# Antibody swaps at a helical patch on ribonuclease VapC

A phenylalanine sits on a helix of the bacterial ribonuclease VapC, offering an antibody a greasy ring to rest against. Alanines, leucines and a second phenylalanine surround it, with charged and polar residues nearby. All the structures and binding outcomes here come from computation, and none has been measured.

The target sequence: MTPDVNVLVAAFRSDHPHHIVARPWLEQAVAAVSSGTTLTVMPMVVASFLRLVTSPRIFRSPTPIEQAVDFVDALLAVPGVQLMELGSEWPRLRRLCLDKQFAGNLLPDAWLAAAVVHSGEHLVSFDRDFRKSINRAHFTLLEASA

The starting antibody Fv: VH: EVKLLESGPGLVQPSQTLSLTCTVSGFFYTFYRDSWVRQPPGKGLEWIAAISDSGKTNYNSALKSRLSINRDTSKSQVFLKMNSLQTEDTAIYFCTRTILRTGLMYWGPGTMVTVSS VL: DIQMTQSPPSLSASLGDKVTITCQASQDIKNYLAWYQQKPGKAPRQLIRYVNKRNLGTPSRFSGSGSGRDFSFSISNVASEDIASYYCLQFYNGLTFGAGTKLEIK

Folding the sequences together gives this model.
């Protein structure tokens, strides 16, 4: 199972509007790893996470880079949490681009989708648009709290 | 910058209850657990209790019957109570914070508690 | 509870020496072990987590190794600023410190 960046950012920042939903999800995902499940982190998700939480354009009091890196290091150091090795998903991404006509600002999400489908992973996200590129058997939509 | 600051009574008498407060500032994220650690003069470090950002508590089994840890998230504060104080409870008491499972990453300067008649 | 046996209780070293401190856990703690430095009158500082992962700002002359129940911490090329007490911490289940090792420079 692998989280989209919007899940990680929401879980990490208590001032994020989806925090109440994302925080318990990530806690349960990390706890379940000790009982034999796998939590997979995608490299592009790490890069986006670090960019977003340290950005003063997004957060009034952005996270210092040292704290953001410490969190990623801590997450990846948990046994059963893995950083996915990528590169072999290119044929899948190529096909998504041609079949679904993904372009421009859709391409980063298309690459994540290609990596998820190619690796047989299960994506968790707040973004319902992933249903356009990922079979429902491999995708869970987290819903914002009421 | 993350800052932890302990406050306590300084001097207390045996059999009384210790009340400690830790105030945390400069911290804008979650997945943390706050701990109390004590150090008797000239001696080593002893973990006492912890409370997570979700409210889950853990206690040192040797001390558990005398301890209570609580928090007030609206004030960013963590509280330790220890009943039935004895002279061997004399120590510097540190507040600490960890992120996920990283051990004890952030430390306050500590507060001295002396238990004496 | 998990007990941690740290040795030696004290070390005396010359500048430039290599020193080694050990910790043994009463049960398998996986990689959930950290090493701390405490200078006199100061709070402890985490140097290494997950057995061998140096924190940001930890000099490369500090290293850790081990697995399961048996762990080591080494300082190569000991310097005068390394005068401190050193502690291991298990954080697999609950939290347990070793008894500490006081390092002095001759």
């Amino acid at each position: 199972m692998t989280p989209d960046v919007n899940v990680l950012v929401a879980a990490f920042r208590s001032d994020h509007p989806h925090h109440i939903v994302a925080r318990p999800w990530l806690e349960q995902a990390v706890a379940a790893v000790s009982s034999g499940t796998t939590l997979t982190v995608m490299p592009m998700v790490v890069a986006s996470f670090l960019r977003l939480v340290t950005s003063p354009r997004i957060f009034r009091s952005p996270t210092p880079i040292e704290q953001a890196v410490d969190f990623v290091d801590a997450l990846l150091a948990v046994p059963g949490v893995q950083l996915m090795e990528l590169g072999s998903e290119w044929p899948r991404l190529r096909r998504l681009c041609l079949d679904k006509q993904f372009a421009g600002n859709l391409l980063p999400d298309a690459w994540l989708a290609a990596a998820v489908v190619h690796s047989g992973e299960h994506l968790v996200s707040f973004d319902r648009d992933f249903r356009k590129s990922i079979n429902r058997a491999h995708f869970t939509l987290l819903e914002a709290s009421a | 910058e993350v800052k932890l600051l302990e406050s306590g009574p300084g001097l207390v008498q045996p059999s009384q209850t210790l009340s400690l407060t830790c105030t945390v500032s400069g911290f804008f994220y979650t997945f943390y657990r706050d701990s109390w650690v004590r150090q008797p003069p000239g001696k080593g470090l002893e973990w006492i209790a912890a409370i997570s950002d979700s409210g889950k508590t853990n206690y040192n089994s040797a001390l558990k019957s005398r301890l209570s840890i609580n928090r007030d998230t609206s004030k960013s504060q963590v509280f330790l109570k220890m009943n039935s104080l004895q002279t061997e409870d004399t120590a510097i008491y540190f507040c600490t914070r960890t992120i996920l499972r990283t051990g004890l990453m952030y430390w306050g300067p500590g507060t001295m508690v002396t238990v004496s008649s | 509870d998990i007990q941690m046996t740290q040795s030696p209780p004290s070390l005396s070293a010359s500048l430039g020496d290599k020193v080694t401190i050990t910790c043994q856990a009463s049960q398998d703690i996986k990689n959930y072990l950290a090493w701390y430095q405490q200078k006199p009158g100061k709070a402890p500082r985490q140097l290494i987590r997950y057995v061998n992962k140096r924190n940001l700002g930890t000099p490369s002359r500090f290293s850790g190794s081990g697995s399961g129940r048996d762990f080591s911490f080494s300082i190569s090329n000991v310097a005068s600023e390394d005068i401190a007490s050193y502690y291991c911490l298990q954080f697999y289940n609950g939290l347990t410190f070793g008894a500490g090792t006081k390092l002095e420079i001759k």

Numbering runs sequentially along each chain, with no antibody scheme applied. That ring is VapC F71, initially met by heavy-chain F31, I99 and L100. A script picks the swaps, and each variant is built from the current lead and compared with it.

## Heavy-chain Y29→F and light-chain N31→K

Does this variant retain, exceed or fall short of the starting design's predicted binding? It exceeds it and becomes the current lead.

In CDR-H1, heavy-chain residue 29 rests against VapC F12 and Q67 with or without its hydroxyl. In CDR-L1, the asparagine only grazes VapC P79, while the longer lysine settles against it. That added packing may help, though neither swap is tested alone.

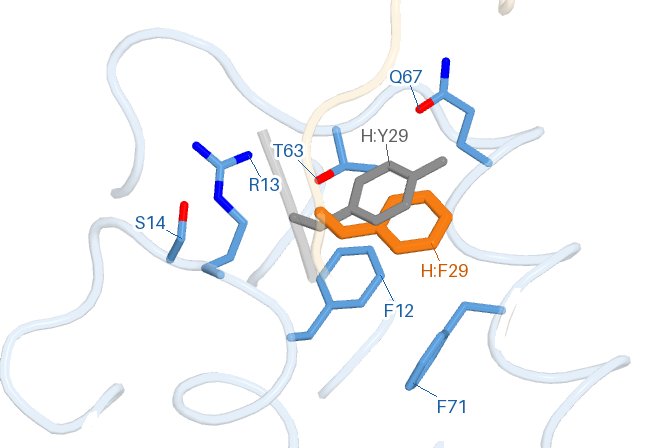
Heavy-chain Y29→F near VapC F12 and Q67, with the old side chain gray, the new one orange and target residues blue. These views use one predicted model apiece and draw its polar contacts as dashes; the discussion ignores those that don't recur across predictions.

## Heavy-chain F31→W and R101→K

How does predicted affinity change with these swaps? It falls sharply, and the lead stands.

Heavy-chain F31, in CDR-H1, nestles among VapC A11, R23, L26, E27 and F71, whereas heavy-chain R101, in CDR-H3, only brushes VapC S34. The variant cannot be placed reliably, so its contacts are unknown. Tryptophan may be too bulky for the space phenylalanine fills.

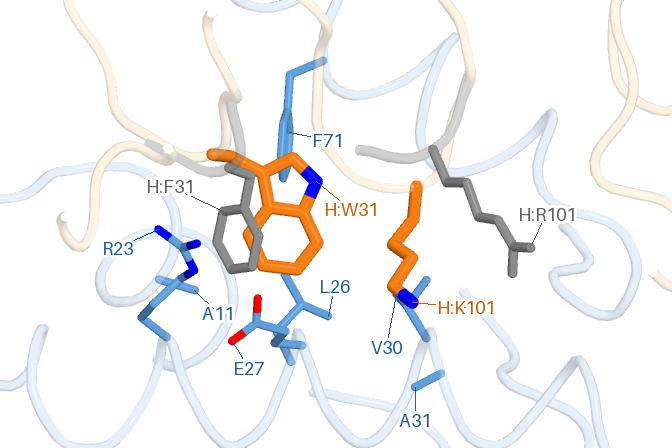
Heavy-chain F31→W and R101→K, with VapC A11, R23, L26, E27 and F71.

## Heavy-chain F29→Y and T30→M

In the model, do these CDR-H1 swaps tighten or loosen the complex? They loosen it greatly and are dropped.

In the lead, heavy-chain F29 touches VapC F12 and Q67. The neighboring threonine hydrogen-bonds to the backbone of VapC A11 and fits against S14 and H19. No trustworthy arrangement emerges for the variant, perhaps because a long methionine cannot fit so near the target's backbone.

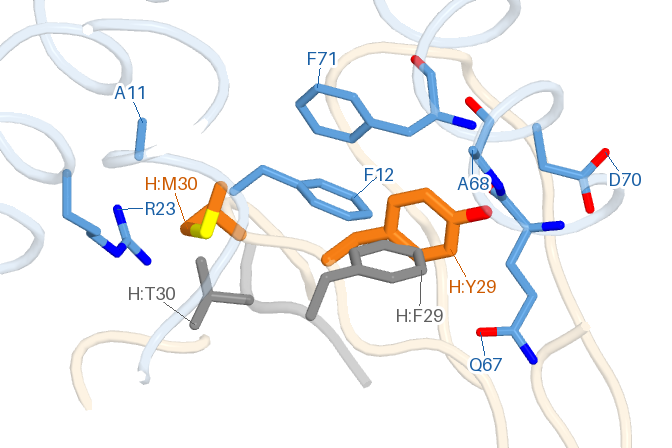
Heavy-chain T30→M and F29→Y laid onto the earlier design's pose, near VapC A11, F12 and Q67.

## Heavy-chain G26→F and light-chain Y32→F

Is this variant expected to match, beat or fall short of the lead's binding? It falls far short, so neither swap stays.

Heavy-chain G26, in CDR-H1, hydrogen-bonds through its backbone to VapC Q67, and light-chain Y32, in CDR-L1, leans on VapC S34. The variant's placement is too uncertain to read. Glycine permits backbone shapes that other residues resist, so phenylalanine could distort the loop, although the lost tyrosine hydroxyl may also matter.

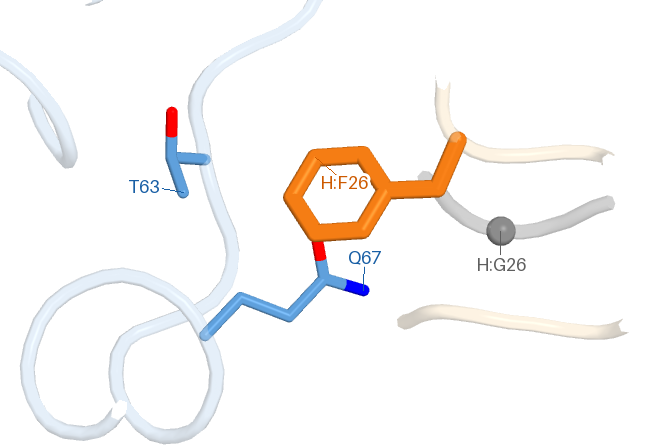
Heavy-chain G26→F laid onto the earlier design's pose, beside VapC T63 and Q67.

## Heavy-chain L100→S and light-chain Y50→S

What happens to predicted affinity with these serines? It drops steeply, and the lead is unchanged.

Heavy-chain L100, in CDR-H3, covers VapC F71, A74 and L75. Light-chain Y50, in CDR-L2, covers VapC A77, V78 and P79. The model finds no dependable fit for the variant. Small, polar serines are probably poor partners for this hydrophobic stretch.

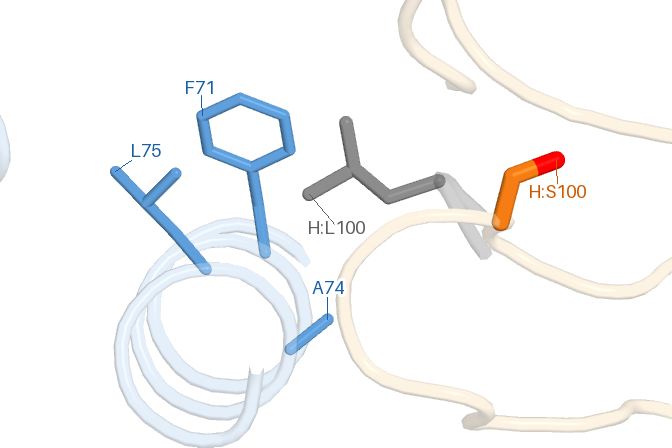
Heavy-chain L100→S laid onto the earlier design's pose, with VapC F71, A74 and L75.

## Heavy-chain F28→N and M105→R

Does this pair tighten or loosen the modelled complex? It tightens it, and the variant becomes the current lead.

In CDR-H1, the phenylalanine simply lies against VapC S61 and P64. Asparagine, whose amide can donate and accept hydrogen bonds, bonds to VapC T63 and the backbones of S61 and P62, while its own backbone bonds to R13. In CDR-H3, a methionine with no lasting contact gives way to an arginine that forms a salt bridge with VapC D70. Both swaps supply polar partners, and either could drive the gain.

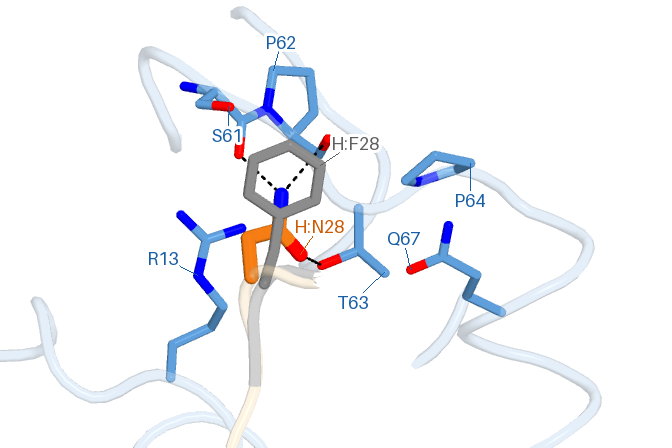
Heavy-chain F28→N among VapC R13, S61, P62 and T63.

## Heavy-chain F29→Y and S54→R

Does this variant keep, surpass or trail the lead's predicted binding? It trails and is set aside.

The tyrosine still meets VapC F12 and Q67 but loses F71, and heavy-chain N28 loses its backbone bond to VapC R13. In CDR-H2, where serine makes no consistent contact, arginine forms a salt bridge with VapC E27 but also presses against R23. Repulsion between the two arginines may offset the attraction.

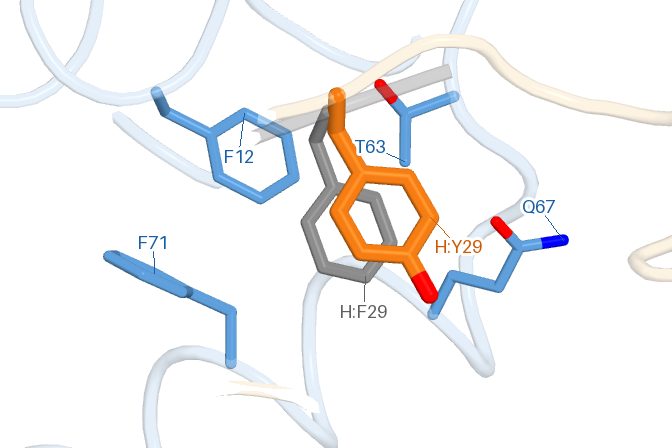
Heavy-chain F29→Y with VapC F12, T63, Q67 and F71.

## Heavy-chain N28→S and F29→I

Which way does predicted affinity move with these swaps? It falls, and the lead holds.

Serine only skims VapC F12, R13 and S61, giving up the asparagine's hydrogen bonds. Isoleucine keeps contact with VapC F12 but loses Q67 and F71. Both replacements seem too short to reach the old partners.

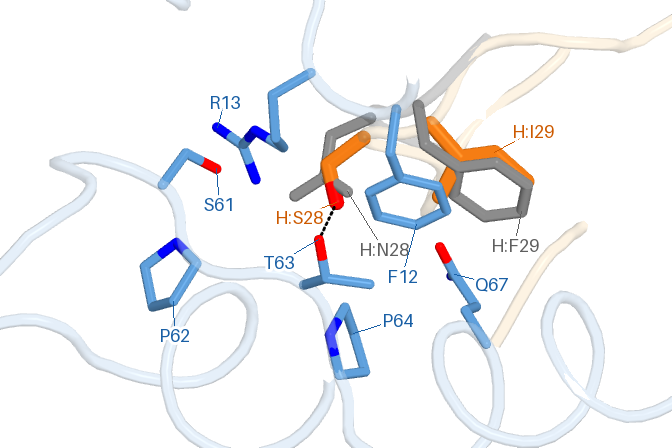
Heavy-chain N28→S and F29→I near VapC F12, R13, S61, T63 and Q67.

## Heavy-chain F29→Y and T30→A, light-chain N52→S

In the model, is this complex tighter or looser? It is tighter, and all three swaps enter the current lead.

The tyrosine keeps VapC F12 and F71 while trading Q67 for T63. Alanine gives up the threonine's side-chain hydrogen bonds and packing but preserves the backbone-to-backbone bond with VapC F12. Light-chain residue 52, in CDR-L2, has no stable contact either way.

The contacts don't readily explain the gain. Since F29→Y also appears in losing variants, one possibility is that a smaller neighbor helps the tyrosine settle.

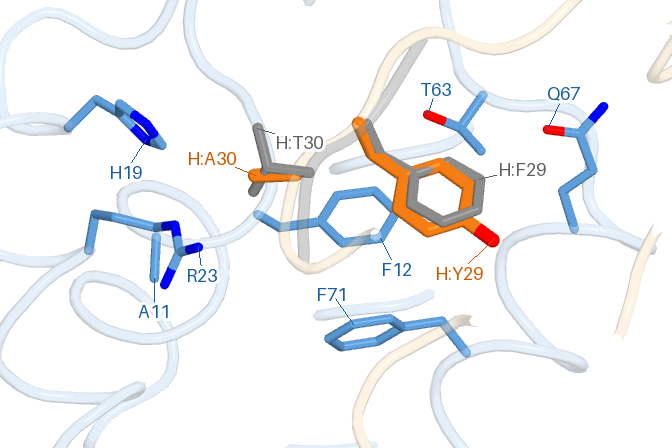
Heavy-chain T30→A and F29→Y with VapC A11, F12, T63 and F71.

## Heavy-chain S54→R and R101→G, light-chain R54→L

Does this variant retain, exceed or fall short of the lead's computed binding? It falls far short and is discarded.

The new heavy-chain arginine again pairs with VapC E27 while crowding the like-charged R23. The glycine grazes VapC A74, where the old arginine has no regular partner, and light-chain residue 54, in CDR-L2, stays unengaged.

The whole antibody shifts. Heavy-chain I99 gains VapC F12 and D70, but heavy-chain Y29 trades VapC F71 for Q67, and heavy-chain V2 and G26 let go of that glutamine. The new contacts apparently fail to make up for the old.

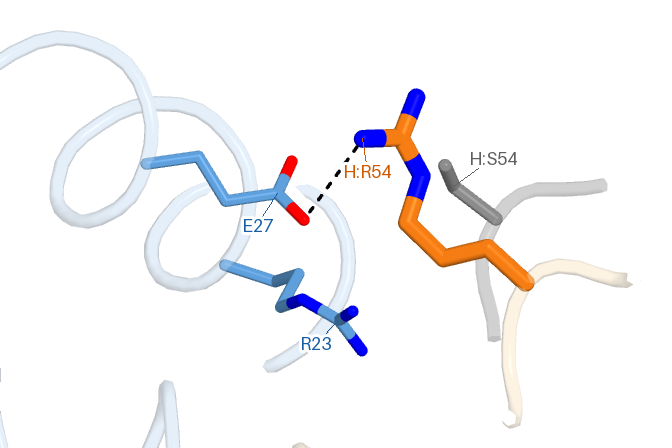
Heavy-chain S54→R beside VapC R23 and E27.

## Heavy-chain Y29→F and Y106→F

How does predicted affinity respond to removing these hydroxyls? It falls sharply, so both tyrosines stay.

Heavy-chain Y106, in CDR-H3, hydrogen-bonds to VapC D70, which phenylalanine can only brush. Heavy-chain residue 29 keeps VapC F12 and F71 and exchanges T63 for Q67. Elsewhere, heavy-chain N28 parts from VapC R13, and heavy-chain V2 from VapC Q67. The lost bond to the aspartate is a reasonable suspect, but it is not isolated.

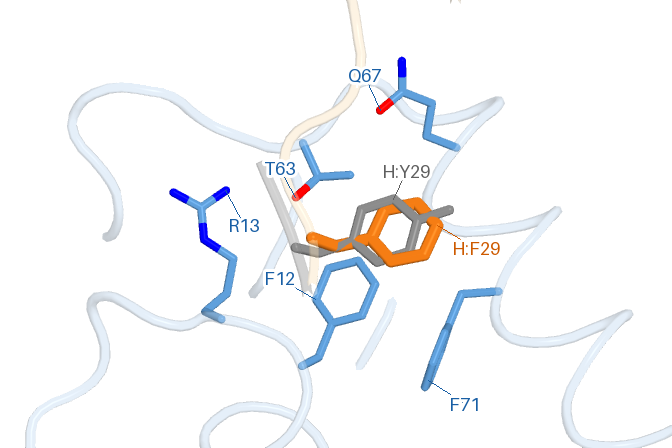
Heavy-chain Y29→F near VapC F12, T63, Q67 and F71.

## Heavy-chain S54→R and G55→D

Do these CDR-H2 swaps tighten or loosen the predicted complex? They loosen it, and neither is kept.

Where serine hardly reaches VapC R23, arginine once more lies against it while bridging to E27. Heavy-chain residue 55 makes no lasting contact before or after. Charge repulsion or reduced loop flexibility could be responsible.

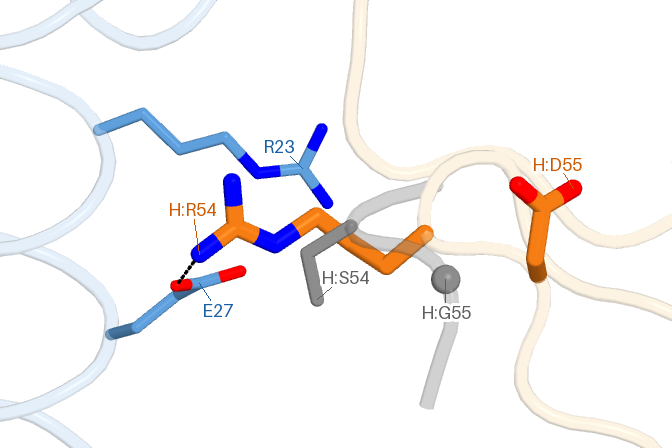
Heavy-chain S54→R and G55→D with VapC R23 and E27.

## Heavy-chain L100→I and R101→G, light-chain K30→S

Is this variant predicted to match, exceed or fall short of the lead's binding? It falls short, and the lead remains.

Leucine's packing against VapC F71, A74 and L75 dwindles to a faint touch on A74. Isoleucine is similarly greasy but branches nearer the backbone, suggesting that shape matters here. The glycine and the CDR-L1 serine replace unengaged residues and merely graze VapC A74 and P79, respectively. Hydrogen bonds also rearrange along CDR-H1, with both gains and losses.

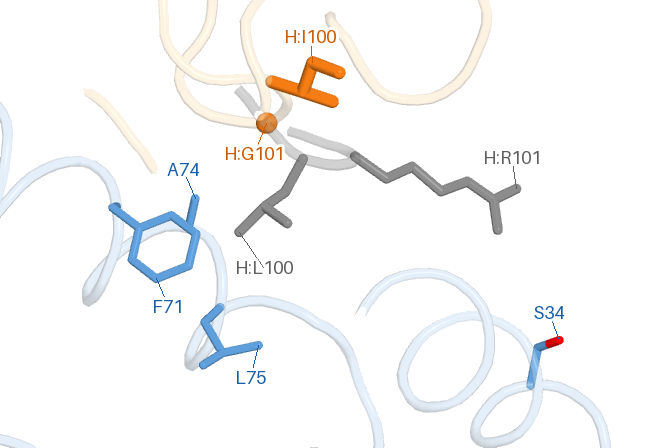
Heavy-chain L100→I and R101→G with VapC S34, F71, A74 and L75.

## Heavy-chain G55→D and R101→G

What does this pair do to predicted affinity? It lowers it, and the variant is dropped.

Neither original residue holds the target steadily, and afterward only the new glycine brushes VapC A74. Yet the antibody moves. Light-chain Y32 gains a hydrogen bond to the backbone of VapC A77, while heavy-chain G26 and N28 lose their backbone bonds to VapC Q67 and R13. Direct contacts don't explain this result, so altered loop shape may be involved.

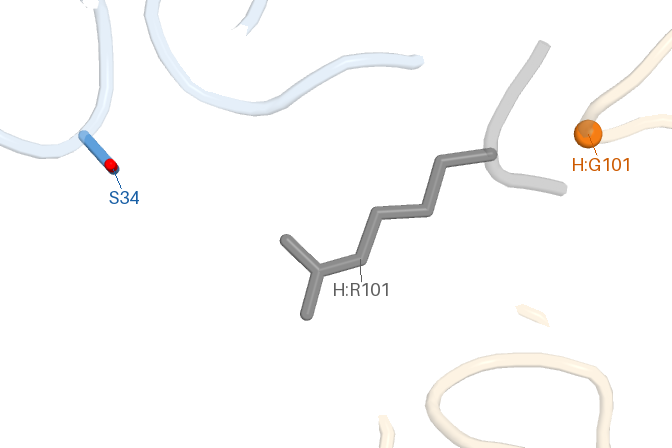
Heavy-chain R101→G with VapC S34.

## The resulting antibody

The best design carries heavy-chain F28→N, T30→A and M105→R with light-chain N31→K and N52→S. Heavy-chain residue 29 is back to its original tyrosine. Predicted binding is far better than at the start, and the interface is modelled with confidence.

Its sequence: VH: EVKLLESGPGLVQPSQTLSLTCTVSGFNYAFYRDSWVRQPPGKGLEWIAAISDSGKTNYNSALKSRLSINRDTSKSQVFLKMNSLQTEDTAIYFCTRTILRTGLRYWGPGTMVTVSS VL: DIQMTQSPPSLSASLGDKVTITCQASQDIKKYLAWYQQKPGKAPRQLIRYVSKRNLGTPSRFSGSGSGRDFSFSISNVASEDIASYYCLQFYNGLTFGAGTKLEIK

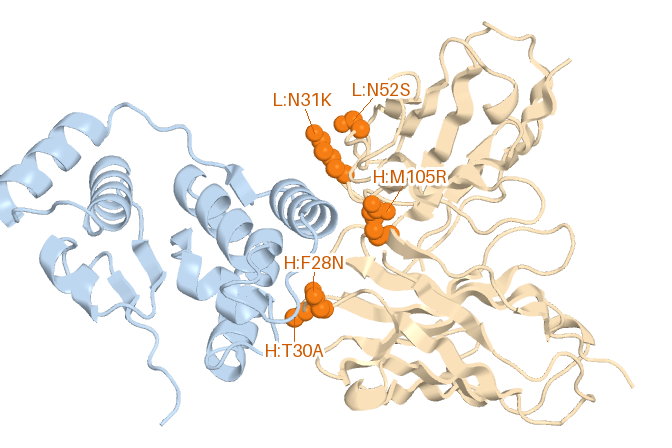
The whole final complex, with VapC pale blue, the antibody pale orange and side chains that differ from the start as orange spheres.

## What VapC wants from a binder

The predictions favor well-fitted hydrophobic side chains around VapC F71: an aromatic ring at heavy-chain 29, together with heavy-chain F31, I99 and L100. Light-chain Y50 extends that cover across VapC A77 to P79.

Around this core, they favor polar partners. Heavy-chain N28 bonds to VapC R13 and the S61–T63 loop, heavy-chain D53 pairs with VapC R23, and heavy-chain R105 and Y106 offer VapC D70 a positive charge and a hydroxyl. Small residues suit heavy-chain 26 and 30, where the backbone itself bonds to the target.

They disfavor variants that add bulk at heavy-chain 26, 30 or 31, shrink or reshape the hydrophobic cover, or put arginine at heavy-chain 54 beside VapC R23. Every variant replacing heavy-chain R101 also loses ground, despite its scant contact. Because the swaps always come in groups, each of these preferences remains an inference.